# Fitting a minibinder to a transposase DDE domain

The starting design is a 92-residue minibinder that lays a sheet of strands against a helix of its target, a Tc1-like transposase DDE domain-containing protein from Pseudomonadota.

Target sequence: MAQVEASLPTEVSLDHVDIWFQDETRIGQQRSLTRVWHYRGERPRLIKQQQFNSAYLFGAFCPATAEAVGLVLPSVNKHTMLLHMLEISKAVPKGRHAVVVMDGALWHQPSLNQGNVTMLRLPPYSPELNPSERIWQYLKQNELSNRCYESYEAIVDAACLAWNNLLKQPQRIRSLTTRTWAQL

Starting design: EELEETFTIKVEDDGELSSFTVTVTEDDLNEDNLAIVDAEYGDFDYTLVFAYDPDTGDLEADLAVGAPREKGSKILYSDSRFFDDNEISFRN

Backbone model:
Amino acid sequence: MAQVEASLPTEVSLDHVDIWFQDETRIGQQRSLTRVWHYRGERPRLIKQQQFNSAYLFGAFCPATAEAVGLVLPSVNKHTMLLHMLEISKAVPKGRHAVVVMDGALWHQPSLNQGNVTMLRLPPYSPELNPSERIWQYLKQNELSNRCYESYEAIVDAACLAWNNLLKQPQRIRSLTTRTWAQL
Amino acid sequence: EELEETFTIKVEDDGELSSFTVTVTEDDLNEDNLAIVDAEYGDFDYTLVFAYDPDTGDLEADLAVGAPREKGSKILYSDSRFFDDNEISFRN
């Protein structure tokens, strides 16, 4: 709790804060990216050639409200994380502030904070503080089980279906993500 | 040097083709040289990310996601491999 208070902008009271947990998981089989230079008039452009047999599911969960925000994106970097932060910001009710708990990956940069969303990066070797692994285990065991996907689009469709089925179960979301240390 | 670029967003929804445009200017860039544009079109909300390279002067579509406006958590899909000539395509 002290780290939560220290992470907040000065104007934000703990009375208006909700704790969210965020994480990313890979679905399918990863392949290396292939770069292709595209000459177009006088300015060459880099075109990333899609060679993926995998996708990344970005998930954020608020145990207190059972709200969740999910995105299926082709990669994990600062820009895809920015998209996730923006979508979380849109889901936060007016007058509320989200403290989003995540690991210390390089793409989790404080510059991505939004006016109503603040990152709280966990110290190294603290995976038990972020319950998202339980969500990923549930999805992979019950919705996504060890499938060979025919295409990138098939991976995206399967991830979307699994996520939407989970959202129909708010009690399961609460059960998997509630942590005593994060209760305000 | 003033920046102004127009992008066409082509949408296939239930087999019907349509499009709309987004114009990105210098004022839309944040401190990371990204322009983040929200757009509403049809039954979908779009978030478009454009990246400006100050060394080359290029502005290119970086990421694009769209989702039904209907409430609830949504999963968005983007494939930057279909970004060409200031066009972004969605198959909904």

Binder residues Leu34, Ile36, Thr47, Val49, Leu63 and Val65 cover a largely nonpolar stripe formed by target His79, Thr80, Leu82, Leu83 and Leu86. At either end, binder Asp32 and Asp38 pair with target Lys78 and Lys90. All structures and outcomes here come from computed models of the complex, with nothing measured.

Swaps always belong to the binder, and each mutant is built from and compared with the incumbent, the best design so far.

## 1. Ile75Gly and Tyr77Leu

What happens when loop residue Ile75 becomes glycine and strand residue Tyr77 becomes leucine?

Result: The mutant ties by the score, so the start remains the incumbent. Position 75 gives up packing against target Cys160, and position 77 loses faint contacts with target Val72 and Glu153. These contacts seem dispensable here.

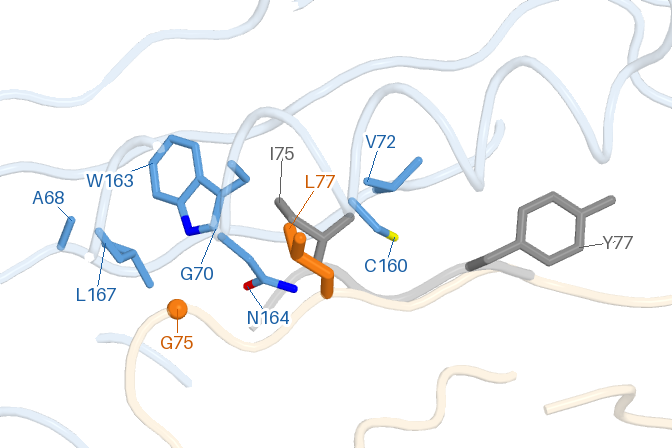
Tyr77Leu and Ile75Gly, with the old binder overlaid on the new pose: old side chains gray, new ones orange, and target residues, including Gly70, Val72 and Cys160, blue. Dashes in these pictures mark polar contacts in a single prediction; the text follows the consensus of the predictions, so the two can differ.

## 2. Tyr77Ser and Arg81Asn

How do two smaller polar residues fare on the sixth strand?

Result: They are predicted to impair binding and are dropped. The mutant cannot be placed reliably. Tyr77 only grazed the target and Arg81 had no lasting contact, so the contacts leave this unexplained.

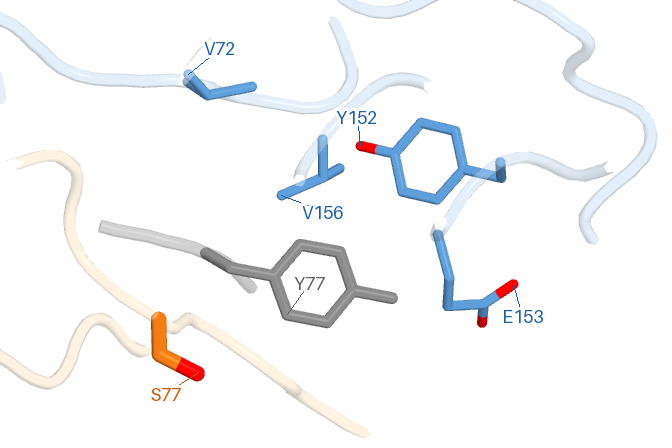
Tyr77Ser, overlaid on the earlier pose, near target Val72, Tyr152 and Glu153.

## 3. Asp58Leu, Glu60Ile and Ser73Thr

What if two strand acids turn hydrophobic and a loop serine gains a methyl group?

Result: Predicted binding is essentially unchanged, and the incumbent stays. Positions 58 and 60 remain off the interface. Thr73 gains a backbone hydrogen bond with target Asn164, without evident net benefit.

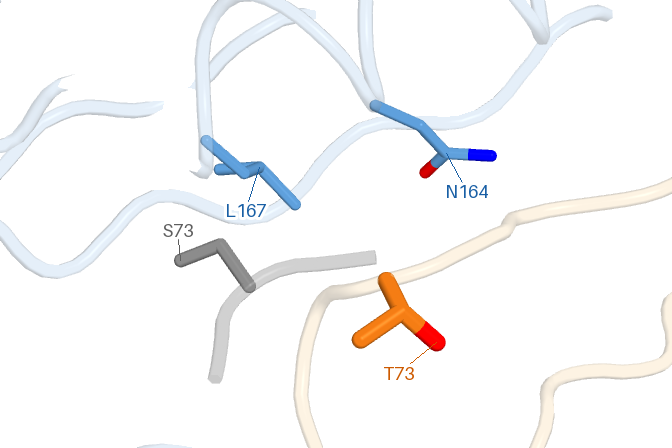
Ser73Thr near target Asn164 and Leu167, with the old binder overlaid on the new pose.

## 4. Ala67Val

What does a branched side chain do at this fifth-strand position?

Result: The swap is predicted to stabilize the complex and is carried forward. Alanine had no lasting contact, whereas valine just reaches target Leu71 and Glu87. The binder shifts, and its Thr47 loses a hydrogen bond to target Glu87. Extra nonpolar coverage or the new seating may outweigh that loss.

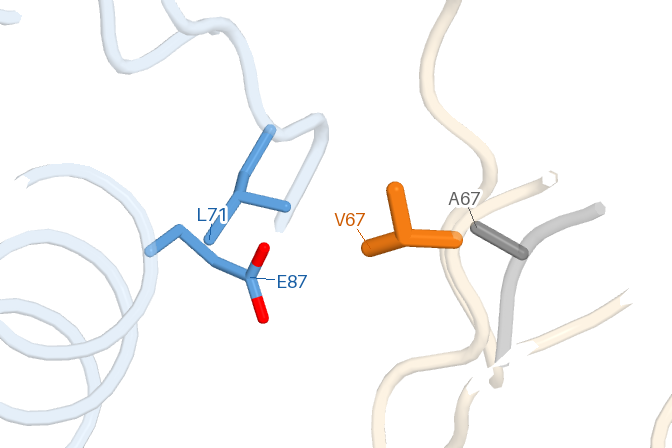
Ala67Val beside target Leu71 and Glu87.

## 5. Asp32Tyr and Ser73Ala

What follows when two loops exchange small polar residues for tyrosine and alanine?

Result: The mutant is far inferior by the score, lacks a dependable pose and is discarded. Asp32 lay near target Lys78, while Ser73 touched target Leu71 and hydrogen-bonded to the backbone of Gly70. Losing either the charge or the hydroxyl could be responsible.

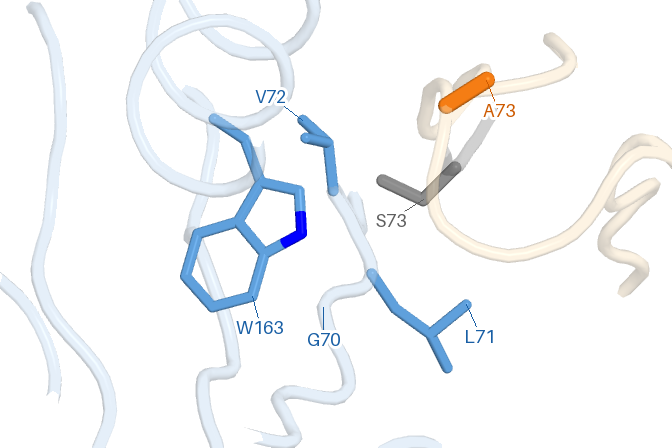
Ser73Ala, overlaid on the earlier pose, near target Gly70 and Leu71.

## 6. Ile36Arg and Phe82Tyr

How does the sheet respond to arginine at 36 and tyrosine at 82?

Result: This pair underperforms in silico and is dropped. Ile36 nestled against target Leu82 and Leu86, which arginine only skims; its charge probably suits these leucines poorly. The pose shifts, breaking the binder's salt bridge and hydrogen bond to target Lys90. Binder position 82 stays off the interface.

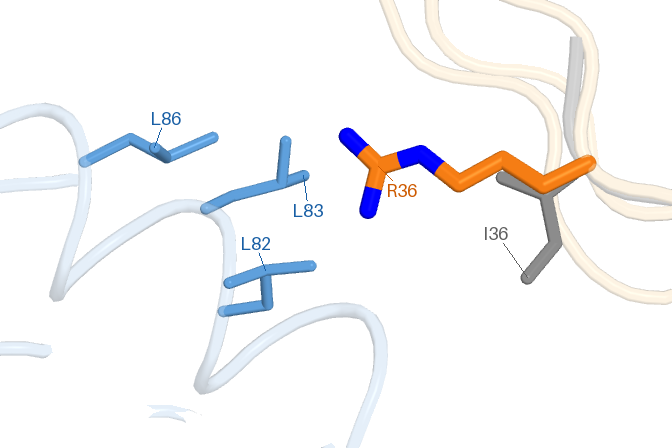
Ile36Arg near target Leu82, Leu83 and Leu86, with the old binder overlaid on the new pose.

## 7. Asp38Glu, Leu63Ala and Lys74Arg

What comes of a longer acid, a smaller central side chain and a loop arginine?

Result: Together they are expected to enhance affinity, and all three enter the incumbent. Glu38 keeps the salt bridge to target Lys90, Ala63 still meets target His79, Thr80 and Leu83, and Arg74 makes only glancing contacts. As the pose shifts, binder Val49, Val65 and Ile75 gain target His79, Leu73 and Gly70, respectively, though Ile36 leaves target Leu86. Alanine may let the sheet settle closer, but no swap is isolated.

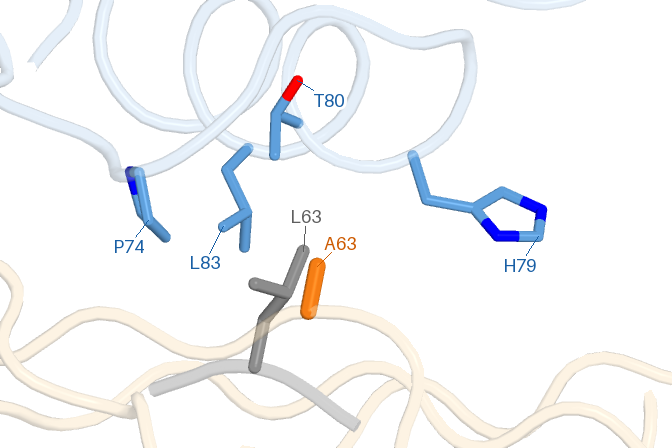
Leu63Ala facing target His79, Thr80 and Leu83.

## 8. Glu38Tyr, Val67Arg and Arg74Ile

What if positions 38 and 74 lose their charges while 67 gains one?

Result: The mutant is inferior by the score and is set aside. Arg67 pairs with target Glu87 but sits near the like charge of target Lys90, which Tyr38 cannot offset as glutamate did. That imbalance may explain the decline, along with lost packing at binder Val65 and Ile75. Position 74 stays loosely engaged.

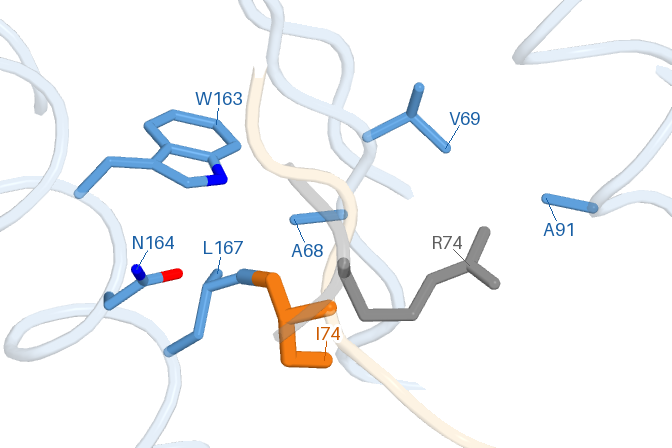
Arg74Ile near target Ala68, Trp163 and Leu167.

## 9. Ala63Lys and Ile75Leu

How does a central lysine fare alongside a loop leucine?

Result: The pair is predicted to destabilize the complex greatly, so the incumbent stands. Lys63 keeps alanine's partners, but the binder moves and loses several other contacts with target His79 and Leu82. The long, charged chain may pry the sheet away. Leu75 meanwhile trades target Trp163 for Leu71.

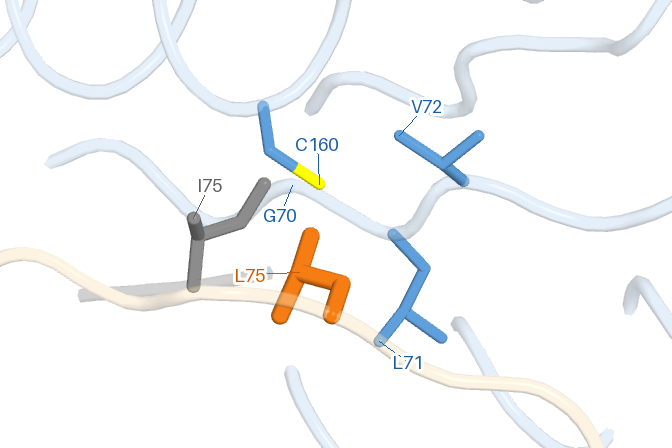
Ile75Leu near target Gly70 and Leu71, with the old binder overlaid on the new pose.

## 10. Thr47Phe, Phe82Asp and Arg91His

What happens when one strand gains a phenyl ring, another loses one, and Arg91 becomes histidine?

Result: Predicted binding is severely impaired, and none is kept. Phe47 rests against target Lys90 but lacks threonine's hydrogen bond to it and its contact with target Leu83. Asp82 abandons target Gln49, His91 loses a faint touch on target Glu153, and binder Arg81 loses its salt bridge there. The damage may be cumulative.

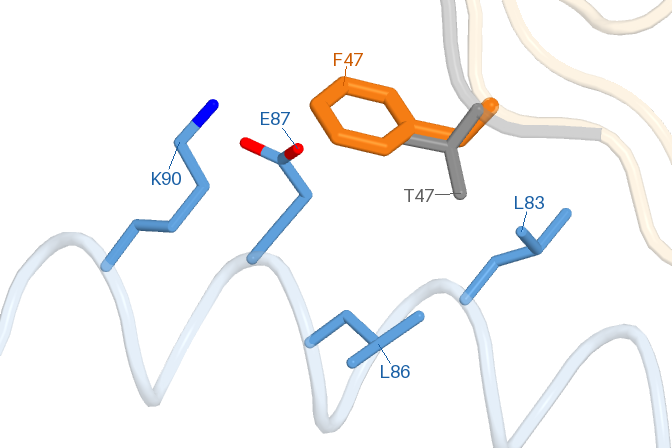
Thr47Phe near target Leu83, Glu87 and Lys90.

## 11. Val49Leu, Val65Leu and Tyr77His

What is the effect of enlarging two sheet valines and placing histidine at 77?

Result: These swaps are expected to reduce affinity and are dropped. Leu49 adds target Leu82, but binder Ile36 loses it. Leu65 exchanges target Leu73 for Leu71 and Glu87, while His77 leaves target Val156 and Cys160 for Val72. The added bulk seems merely to redistribute packing.

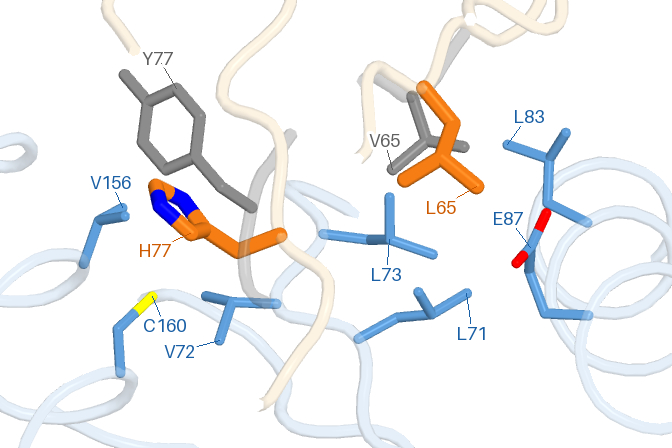
Val65Leu and Tyr77His near target Leu71, Val72, Leu73 and Leu83.

## 12. Arg74Lys

Does it matter which positive residue occupies this loop position?

Result: The two are level in silico, so arginine stays. Lysine sits more firmly against target Leu167, while binder Ile75 loses target Trp163. This suggests that Lys74Arg contributed little to mutant 7.

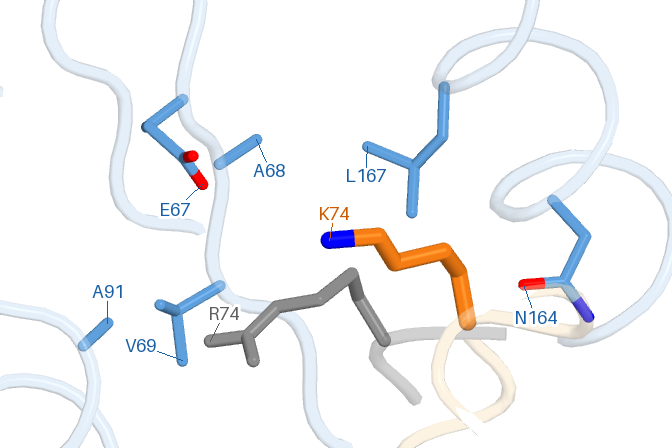
Arg74Lys near target Ala68 and Leu167.

## 13. Glu87Gly

What if the binder's own Glu87, on the seventh strand, loses its side chain?

Result: Expected affinity holds steady, and the swap is not adopted. The glutamate only brushed target Arg40. New contacts between binder residues 30–32 and target Gln109, Pro110 and Ser111 bring no net advantage.

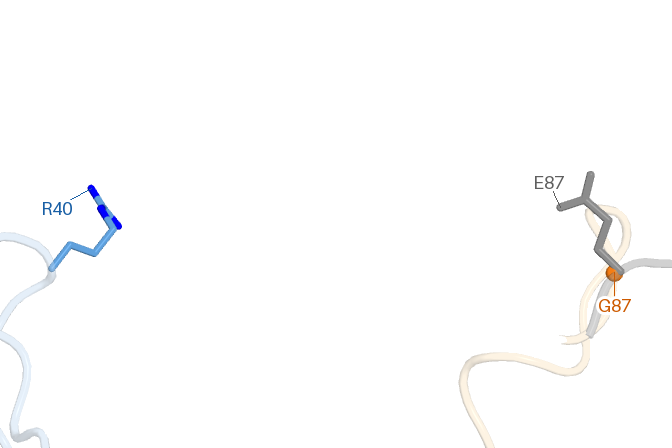
Binder swap Glu87Gly near target Arg40.

## 14. Ala63Ser, Ile75Ser and Asp85Glu

How do two serines and a longer loop acid affect the fit?

Result: The mutant underperforms badly in silico and is discarded. Ser63 scarcely reaches target His79 and Leu83, and Ser75 loses packing with target Gly70 and Trp163. Glu85 forfeits aspartate's salt bridges to target Arg40 and Arg45. Any of these losses could matter.

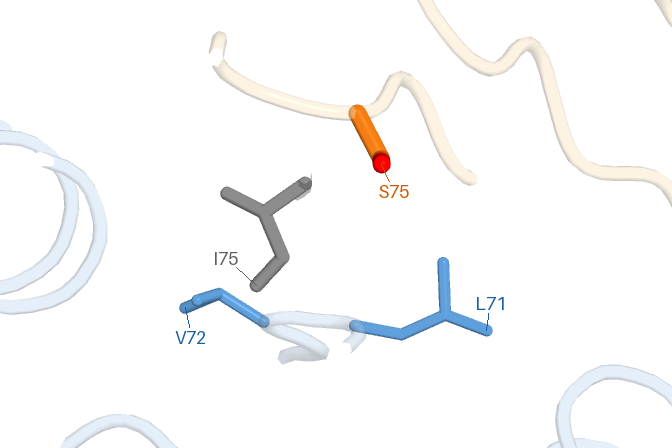
Ile75Ser near target Leu71 and Val72, with the old binder overlaid on the new pose.

## 15. Ala63Leu and Ile75Thr

What happens when leucine returns to 63, with threonine at 75?

Result: The combination is predicted to destabilize the complex and is dropped. Leu63 adds target Pro74, and Thr75 hydrogen-bonds to target Asn164. However, binder Ile36, Val49 and Asp62 lose packing against the target helix, again suggesting that bulk at 63 displaces its neighbours.

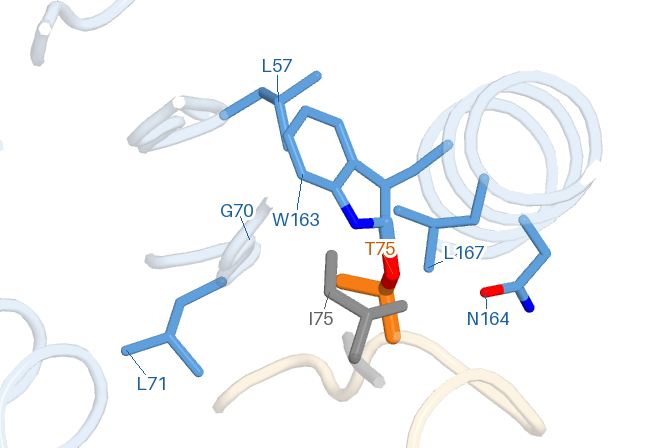
Ile75Thr near target Gly70, Trp163 and Asn164.

## 16. Asp62Val and Ile75Gly

What comes of a nonpolar residue at strand position 62 and a glycine in the loop?

Result: This mutant outperforms the incumbent in silico and replaces it. Val62 lies against target His79 without aspartate's hydrogen bond, and Gly75 retains only a trace of contact with target Trp163. Binder Asn30 and Asp32 gain hydrogen bonds to target Ser111, while binder Leu34 and Val49 leave target His79. Ile75Gly was part of a tie in mutant 1, which hints at Val62, but the backgrounds differ.

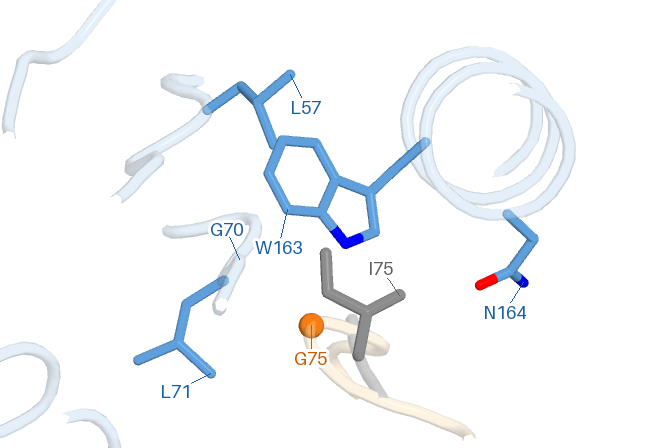
Ile75Gly near target Gly70 and Trp163.

## 17. Glu31Asp, Glu38Lys and Ala63Leu

How do a shorter loop acid, a charge reversal and a central leucine combine?

Result: Expected affinity is sharply reduced, no reliable pose emerges, and the incumbent stays. Lys38 would plausibly repel target Lys90, glutamate's partner, and Leu63 may crowd target His79 and Leu83. Glu31 had only grazed target Pro110.

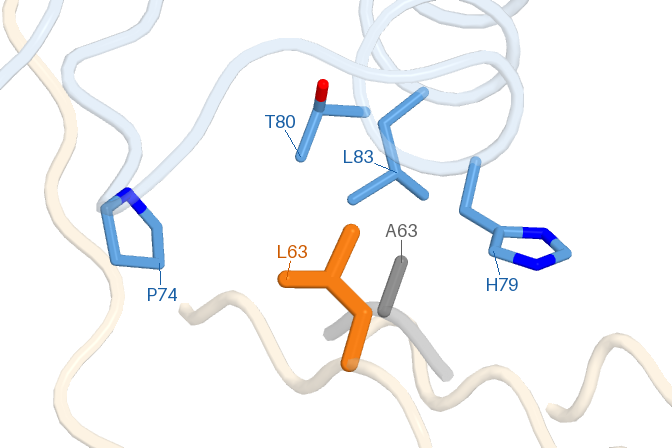
Ala63Leu near target His79, Thr80 and Leu83.

## 18. Tyr77Gln

What changes when this strand's aromatic ring gives way to an amide?

Result: The score shows no real difference, so tyrosine remains. Contact moves from target Val72 to Cys160, suggesting that the ring is not essential.

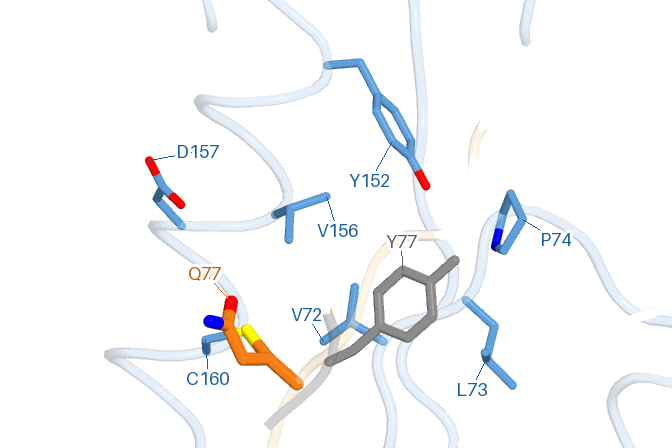
Tyr77Gln near target Val72 and Cys160.

## What the target wants

The best design overall is mutant 16, far superior to the start by the score and with a confidently predicted interface. It carries Asp38Glu, Asp62Val, Leu63Ala, Ala67Val, Lys74Arg and Ile75Gly.

Final design: EELEETFTIKVEDDGELSSFTVTVTEDDLNEDNLAIVEAEYGDFDYTLVFAYDPDTGDLEAVAAVGVPREKGSRGLYSDSRFFDDNEISFRN

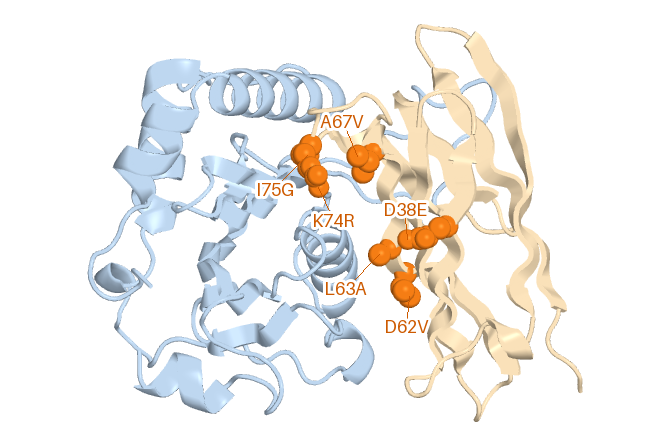
The final complex, with the target pale blue, the binder pale orange and side chains that differ from the start as orange spheres.

The predictions favor a compact, mostly nonpolar sheet face, with binder Ile36, Thr47, Val49, Val62, Ala63 and Val65 covering target His79, Leu82 and Leu83. They also favor valine at binder position 67, the only gain traced to a single swap. Around this core, the preferred design has an acid at 38 for target Lys90, hydrogen-bonding residues at 30 and 32 for target Ser111, and Arg91 paired with target Asp157. Binder position 74 accepts lysine or arginine, 75 can do without a side chain, and 77 tolerates glutamine.

The models disfavor mutants with bulky or polar residues at 63, larger ones at 47, 49 and 65, arginine against the leucine stripe, or positive charge near target Lys90. Because those swaps came in groups, each warning is an inference.